# Side-chain replacements in a nanobody designed against an Hpt domain-containing protein

The target is an Hpt domain-containing protein from Arcobacter sp. FWKO B.

Target sequence: MIMNKKIDFNYLADELDFEIQDVKMLFNLFITNSLEMISKLKQYAKEKKYEQLYISAHALKGSASNLLFDEIYNKAKEIEIKAQNNEEVDYTQEIQAIENIILELKKNNKTE

Starting nanobody, numbered sequentially along the chain: EVQLQASGGGLVQAGGSLRLSCAASGRLFSFYDMAWFRQAPGKEREFVTAISWNGGSTSYTDSVKGRFTISRDNAKNTVYLEMNSLKPEDTAVYYCATVLFGDRGLWPYPEYYQYWGQGTQVTVSS

All structures and binding effects described here are computed, and however plausible they seem, none has been measured.

## 1. Candidate F101S

The CDR3 replacement F101S is predicted to be severely damaging. In the starting design, the F101 ring rests against target F18, L26 and N66, whereas with serine the nanobody has no reliably modelled placement on the target. A small polar side chain probably leaves this largely hydrophobic patch uncovered. The starting design remains the parent sequence.

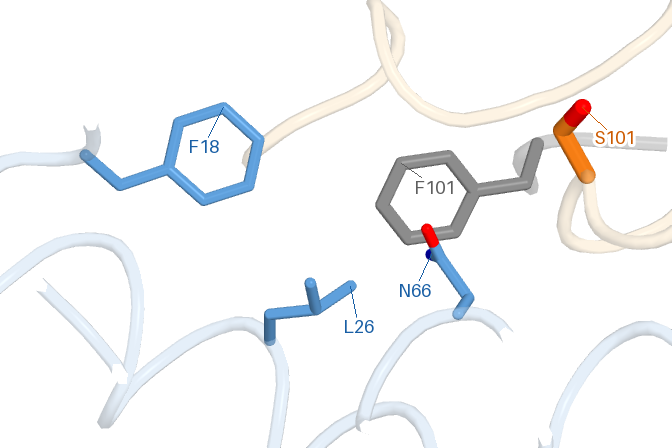
The F101S replacement beside target F18, L26 and N66, with the old side chain in gray, the new one in orange and target residues in blue. In every panel, a dashed line is a polar contact in that particular model; the discussion ignores those that don't recur across predictions.

## 2. Candidate L106F

With L106F in CDR3, the nanobody is expected to be a stronger binder. Leucine lies against target H58 and A59, while phenylalanine keeps H58 and exchanges A59 for Y54 and I55. Elsewhere, binder Y112 gains contact with target I55 and H58, binder Y115 forms a hydrogen bond to target N33, and binder L100 loses target L29. The flat ring plausibly fits this aromatic and aliphatic surface better than leucine does. This candidate becomes the parent sequence.

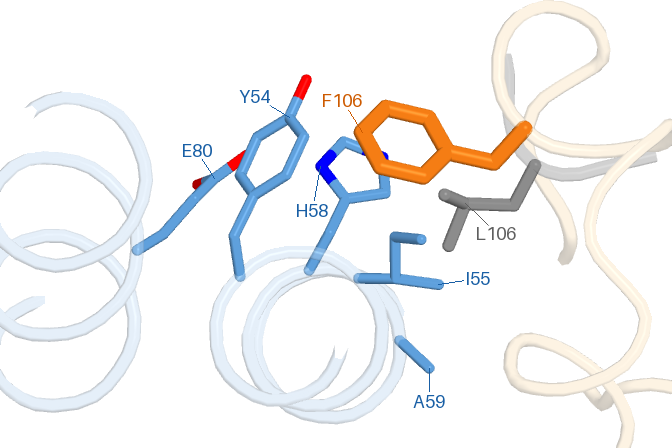
The L106F replacement with target Y54, I55, H58, A59 and E80.

## 3. Candidate L28V, F101H, F106N

Combining L28V in CDR1 with F101H and F106N in CDR3 gives a much poorer predicted binder. In the parent sequence, L28 contacts target D22, M25, L26 and L29; F101 contacts target F18, L26, N66 and L67; and F106 covers target Y54, I55 and H58. The candidate yields no dependable model of the complex. Each replacement shrinks a hydrophobic side chain or makes it polar, but their shares of the loss cannot be separated. None is kept.

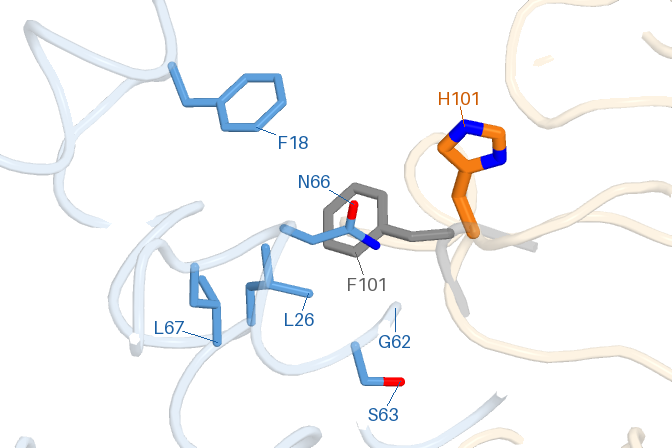
F101H, one replacement in this candidate, with target F18, L26, G62, S63, N66 and L67.

## 4. Candidate F101Y

F101Y is predicted to be highly damaging. Tyrosine preserves the ring that meets target F18, L26, N66 and L67, yet the nanobody can no longer be placed with confidence. The site may lack room or a hydrogen-bonding partner for the added hydroxyl, although there is no trustworthy structure to confirm this. F101 stays.

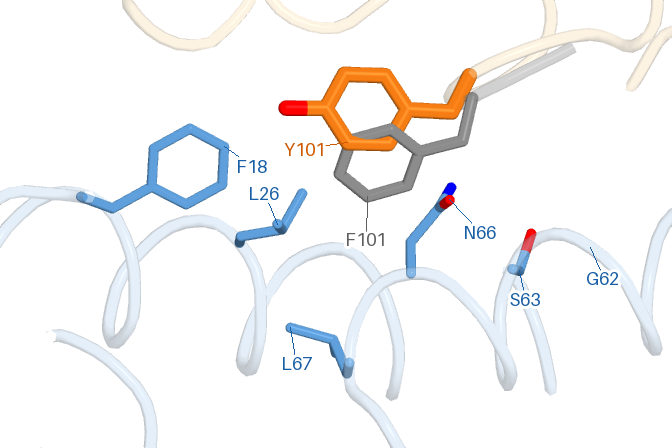
The F101Y replacement with target F18, L26, G62, S63, N66 and L67.

## 5. Candidate M34V

A better predicted binder results from M34V in CDR1. Neither methionine nor valine makes a persistent contact with the target, so the contacts do not explain the gain. This position usually faces the core of a nanobody, and an indirect effect on loop support is possible. V34 joins F106 in the parent sequence.

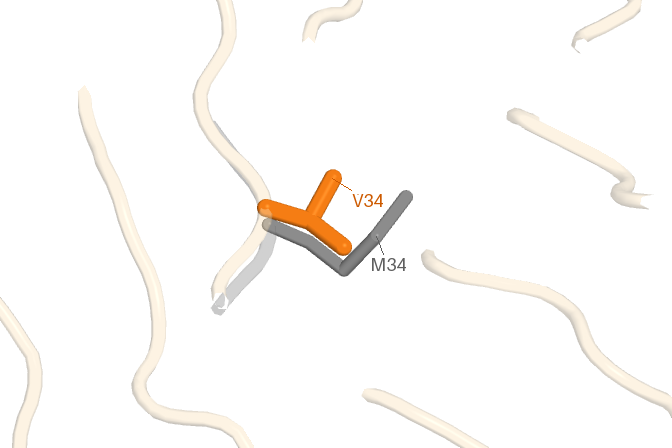
The M34V replacement, with no target residue near enough to be drawn.

## 6. Candidate Y109V, E111S, Y115S

The CDR3 replacements Y109V, E111S and Y115S together are expected to make a weaker binder. In the parent sequence, Y109 leans on target I55, E111 meets target Q52, and Y115 both touches and hydrogen-bonds to target N33. V109 and S111 only graze I55, and S115 has no lasting contact. Binder Y32 also loses its bond to target N33 and binder Q114 leaves target M37, although binder L100 regains target L29. The shorter side chains seem collectively to lack reach, and the parent sequence is retained.

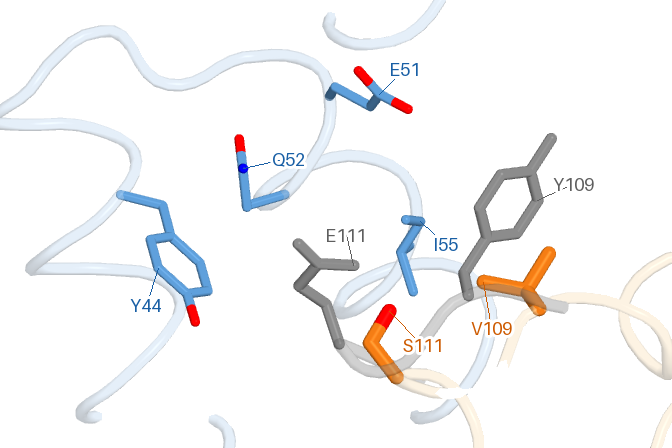
The E111S and Y109V replacements with target Y44, E51, Q52 and I55.

## 7. Candidate Y109R

On its own, Y109R is predicted to be damaging. Arginine maintains the contact that tyrosine makes with target I55 and adds a salt bridge to target E51, while binder E111 also reaches I55. These contacts alone would not suggest a loss. An exposed ion pair often contributes little, and a flexible chain may cover isoleucine less well than a ring. Y109 is retained.

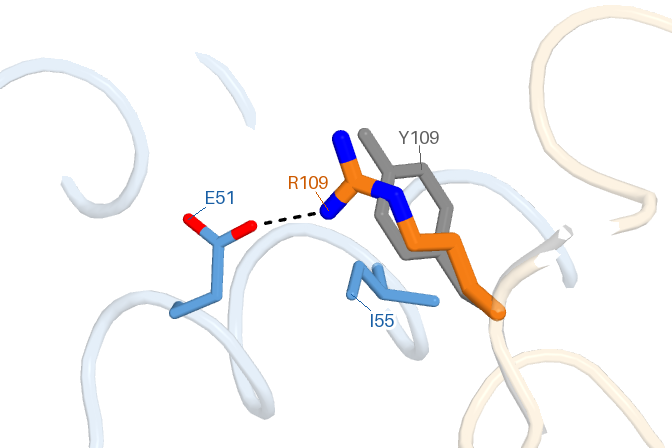
The Y109R replacement with target E51 and I55.

## 8. Candidate F106W

The F106W candidate is expected to be a far weaker binder. Tryptophan touches target Y54, I55 and H58, just as phenylalanine does, and adds a hydrogen bond to H58. The contacts therefore leave the outcome unexplained, though the larger indole may be hard to accommodate without strain. The parent sequence keeps F106.

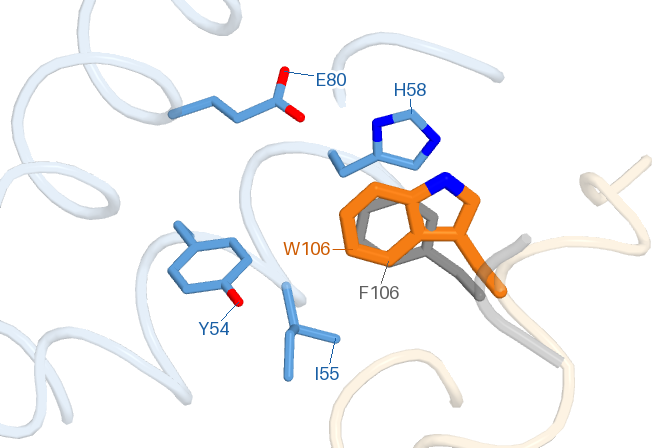
The F106W replacement with target Y54, I55, H58 and E80.

## 9. Candidate Y112Q

Y112Q in CDR3 produces a markedly poorer predicted binder. Tyrosine lies across target I55, H58 and A59, which glutamine only brushes. Binder Y32, F101 and Q114 also lose their respective contacts with target N33, L67 and M37. Binder L100 gains target L26 and Q114 hydrogen-bonds to target E36, apparently without compensating. The broad ring probably helps seat the whole loop, and Y112 stays.

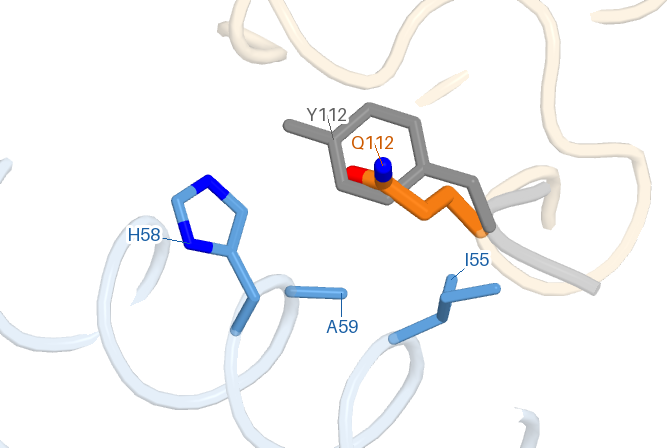
The Y112Q replacement with target I55, H58 and A59.

## 10. Candidate Y32F

The CDR1 replacement Y32F is predicted to be advantageous. Tyrosine touches target L29 and hydrogen-bonds to target N33, whereas phenylalanine keeps only the L29 contact. The hydrogen bond thus appears dispensable, perhaps because it does not repay the cost of removing water from the hydroxyl. F32 is carried forward with V34 and F106.

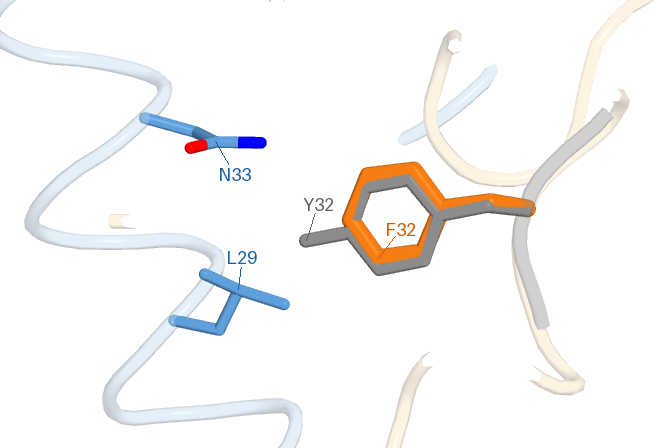
The Y32F replacement with target L29 and N33.

## 11. Candidate D103G

A much weaker binder is expected from D103G in CDR3. Aspartate sits against target H58 and forms a hydrogen bond with it, while glycine makes no stable contact. The carboxylate is a natural partner for the histidine ring, and glycine may additionally loosen the loop. The replacement is discarded.

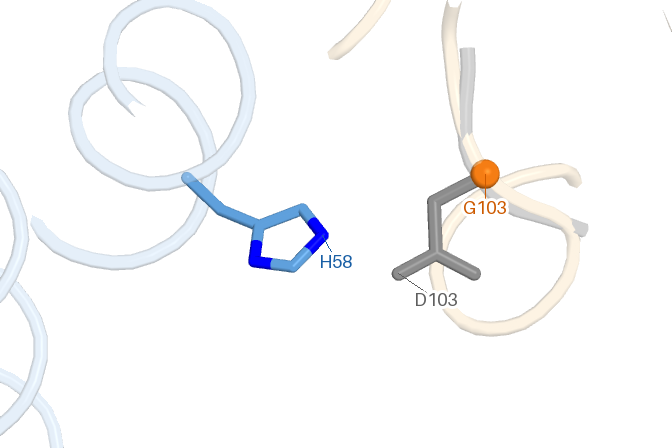
The D103G replacement with target H58.

## 12. Candidate F31V

F31V in CDR1 gives a poorer predicted binder. Phenylalanine spans target F18, D22 and L26, but valine reaches only L26. Binder W53 and F101 also lose target F18, while binder Y113 gains a backbone hydrogen bond to target K40. The F31 ring seems to hold together an aromatic cluster around target F18, and it remains in the parent sequence.

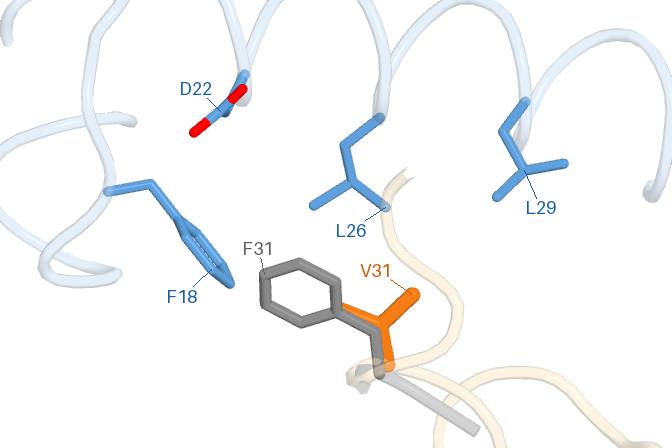
The F31V replacement with target F18, D22, L26 and L29.

## 13. Candidate R27F, F31Y, L100F

Together, R27F and F31Y in CDR1 and L100F in CDR3 are predicted to be strongly damaging. F27 keeps target M25 and gains L29, but gives up arginine's salt bridge to target D22. Y31 preserves the phenylalanine contacts and adds a hydrogen bond to D22. F100 extends from target S63, which leucine touches, to L26, N66 and L67.

Among other shifts, binder L28 loses target L26 and L29, and binder W53 loses target F18. Crowding by the added bulk and loss of the ion pair are both possible causes, and no single replacement can be blamed. The parent sequence is unchanged.

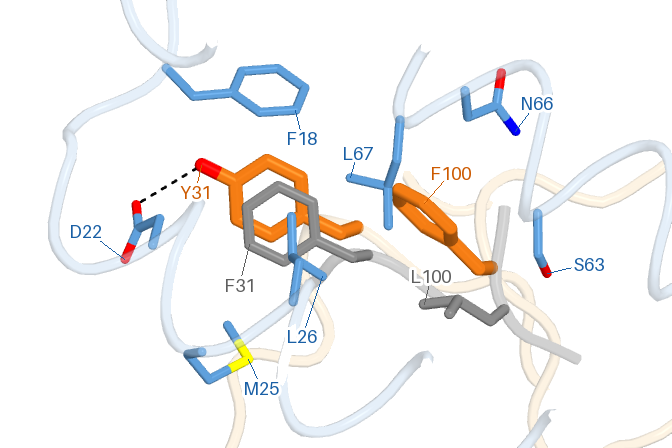
The F31Y and L100F replacements with target F18, D22, M25, L26, S63, N66 and L67.

## 14. Candidate W53R, G105D, Y115H

The candidate carrying W53R in CDR2 with G105D and Y115H in CDR3 is expected to be a stronger binder. W53 lies against target F18, whereas R53 only skims target N66. Position 105 has no persistent contact as either glycine or aspartate. H115 keeps the hydrogen bond to target N33 without tyrosine's additional packing, and binder L100 regains target L29. These changes offer no clear reason for the gain, which belongs to the set as a whole. All three enter the parent sequence.

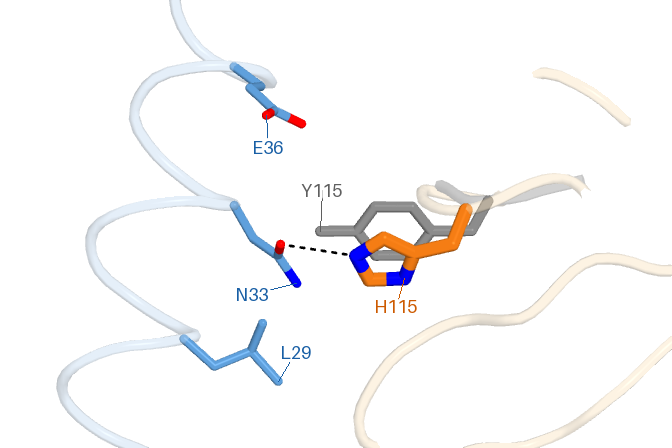
Y115H, one replacement in this candidate, with target L29, N33 and E36.

## 15. Candidate F32L

F32L is predicted to be tolerated, with essentially no change in outcome. Leucine loses the ring's contact with target L29. Binder Q114 settles against target N33, and binder E1 comes close to the like-charged target E36. Contact between position 32 and L29 therefore seems inessential. With no gain from the replacement, the parent sequence keeps F32.

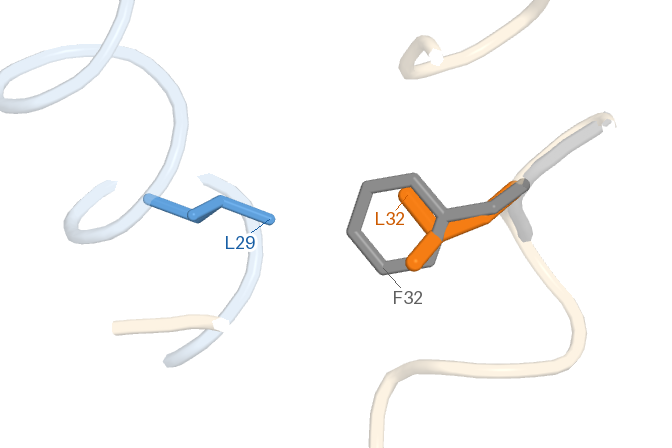
The F32L replacement with target L29.

## 16. Candidate L28H

With L28H, the nanobody is a poorer predicted binder. Leucine nestles among target M25, L26 and L29, of which histidine retains only M25. The salt bridge from binder R27 to target D22 disappears, as do the contacts of binder L100 with target L29 and binder F101 with target F18. Binder Y113 gains a backbone hydrogen bond to target K40. A polar ring probably suits this nonpolar helix face poorly, and L28 stays.

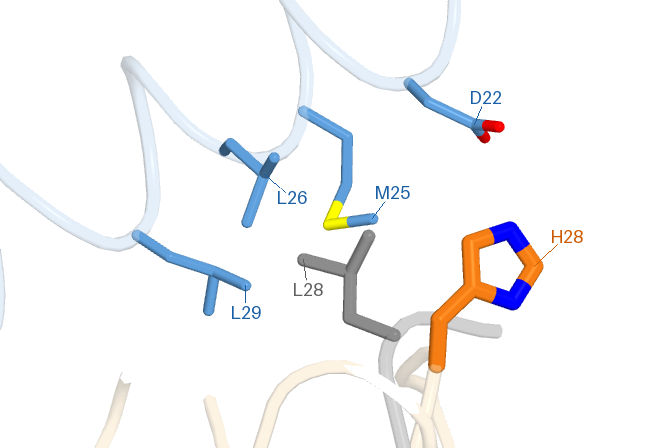
The L28H replacement with target D22, M25, L26 and L29.

## 17. Candidate R53W, F106L, H115Y

Restoring the starting residues through R53W, F106L and H115Y is expected to give a far weaker binder. W53 recovers target F18, and Y115 hydrogen-bonds to target N33 as histidine does. L106 returns to target H58 and A59, abandoning Y54 and I55. Binder Y112 loses target I55 and H58, and binder F101 loses target L67, while binder L100 gains target L26. The result agrees with the isolated benefit of F106 in candidate 2, though the other reversions may contribute. None is adopted.

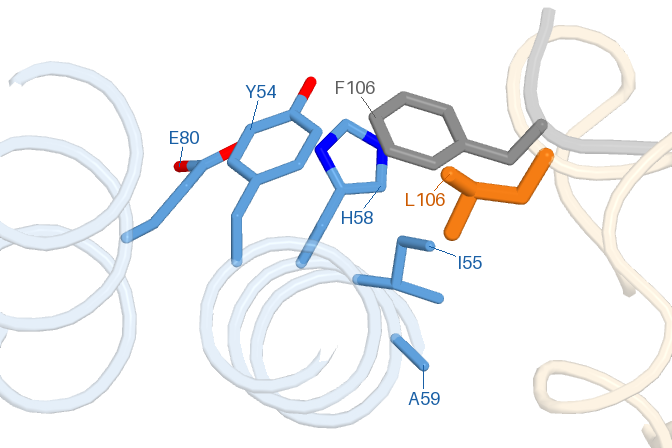
F106L, one replacement in this candidate, with target Y54, I55, H58, A59 and E80.

## 18. Candidate F101L

F101L is predicted to be very damaging. Leucine keeps contact with target N66 and forms a backbone hydrogen bond to it, but loses target F18, L26 and L67. Alongside the serine and tyrosine results, this suggests that the site needs both the shape and the nonpolar character of a phenyl ring. F101 is retained.

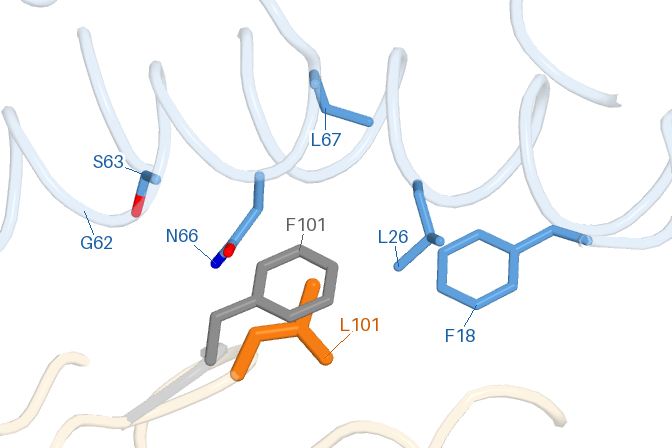
The F101L replacement with target F18, L26, G62, S63, N66 and L67.

## Final design and the preferences of the target

Candidate 14 is the best design overall, carrying Y32F, M34V, W53R, G105D, L106F and Y115H. It is a far better predicted binder than the starting nanobody, and its interface is modelled with confidence.

Final sequence: EVQLQASGGGLVQAGGSLRLSCAASGRLFSFFDVAWFRQAPGKEREFVTAISRNGGSTSYTDSVKGRFTISRDNAKNTVYLEMNSLKPEDTAVYYCATVLFGDRDFWPYPEYYQHWGQGTQVTVSS

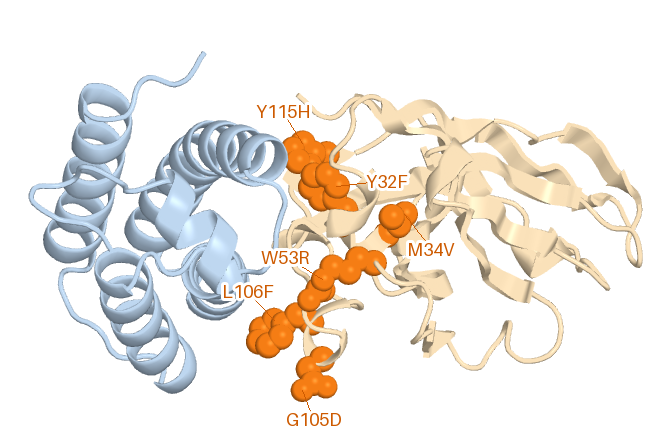
The final complex, with the target in pale blue, the binder in pale orange and side chains that differ from the start as orange spheres.

The predictions favor nonpolar coverage of two mostly helical patches. On the first, formed by target F18, M25, L26, L29 and L67, they favor phenylalanine at binder positions 101 and 31 and leucine at 28, with binder R27 pairing with target D22 alongside. On the second, formed by target Y54, I55, H58 and A59, they favor phenylalanine at binder position 106, tyrosine at 109 and 112, and aspartate at 103 to hydrogen-bond with target H58.

Binder position 32 does better with phenylalanine than with tyrosine and also accepts leucine. Binder Q114 and H115 supply hydrogen bonds to target N33. V34 helps without touching the target, while R53, D105 and H115 are supported only as a group.

The predictions disfavor shrinking the main hydrophobic side chains or making them polar, and even modest enlargement fares badly at binder positions 101 and 106. An extra hydrogen bond or salt bridge is no guarantee of improvement, as F106W and Y109R show. Above all, the predictions favor side chains whose size and shape match the target's nonpolar surface.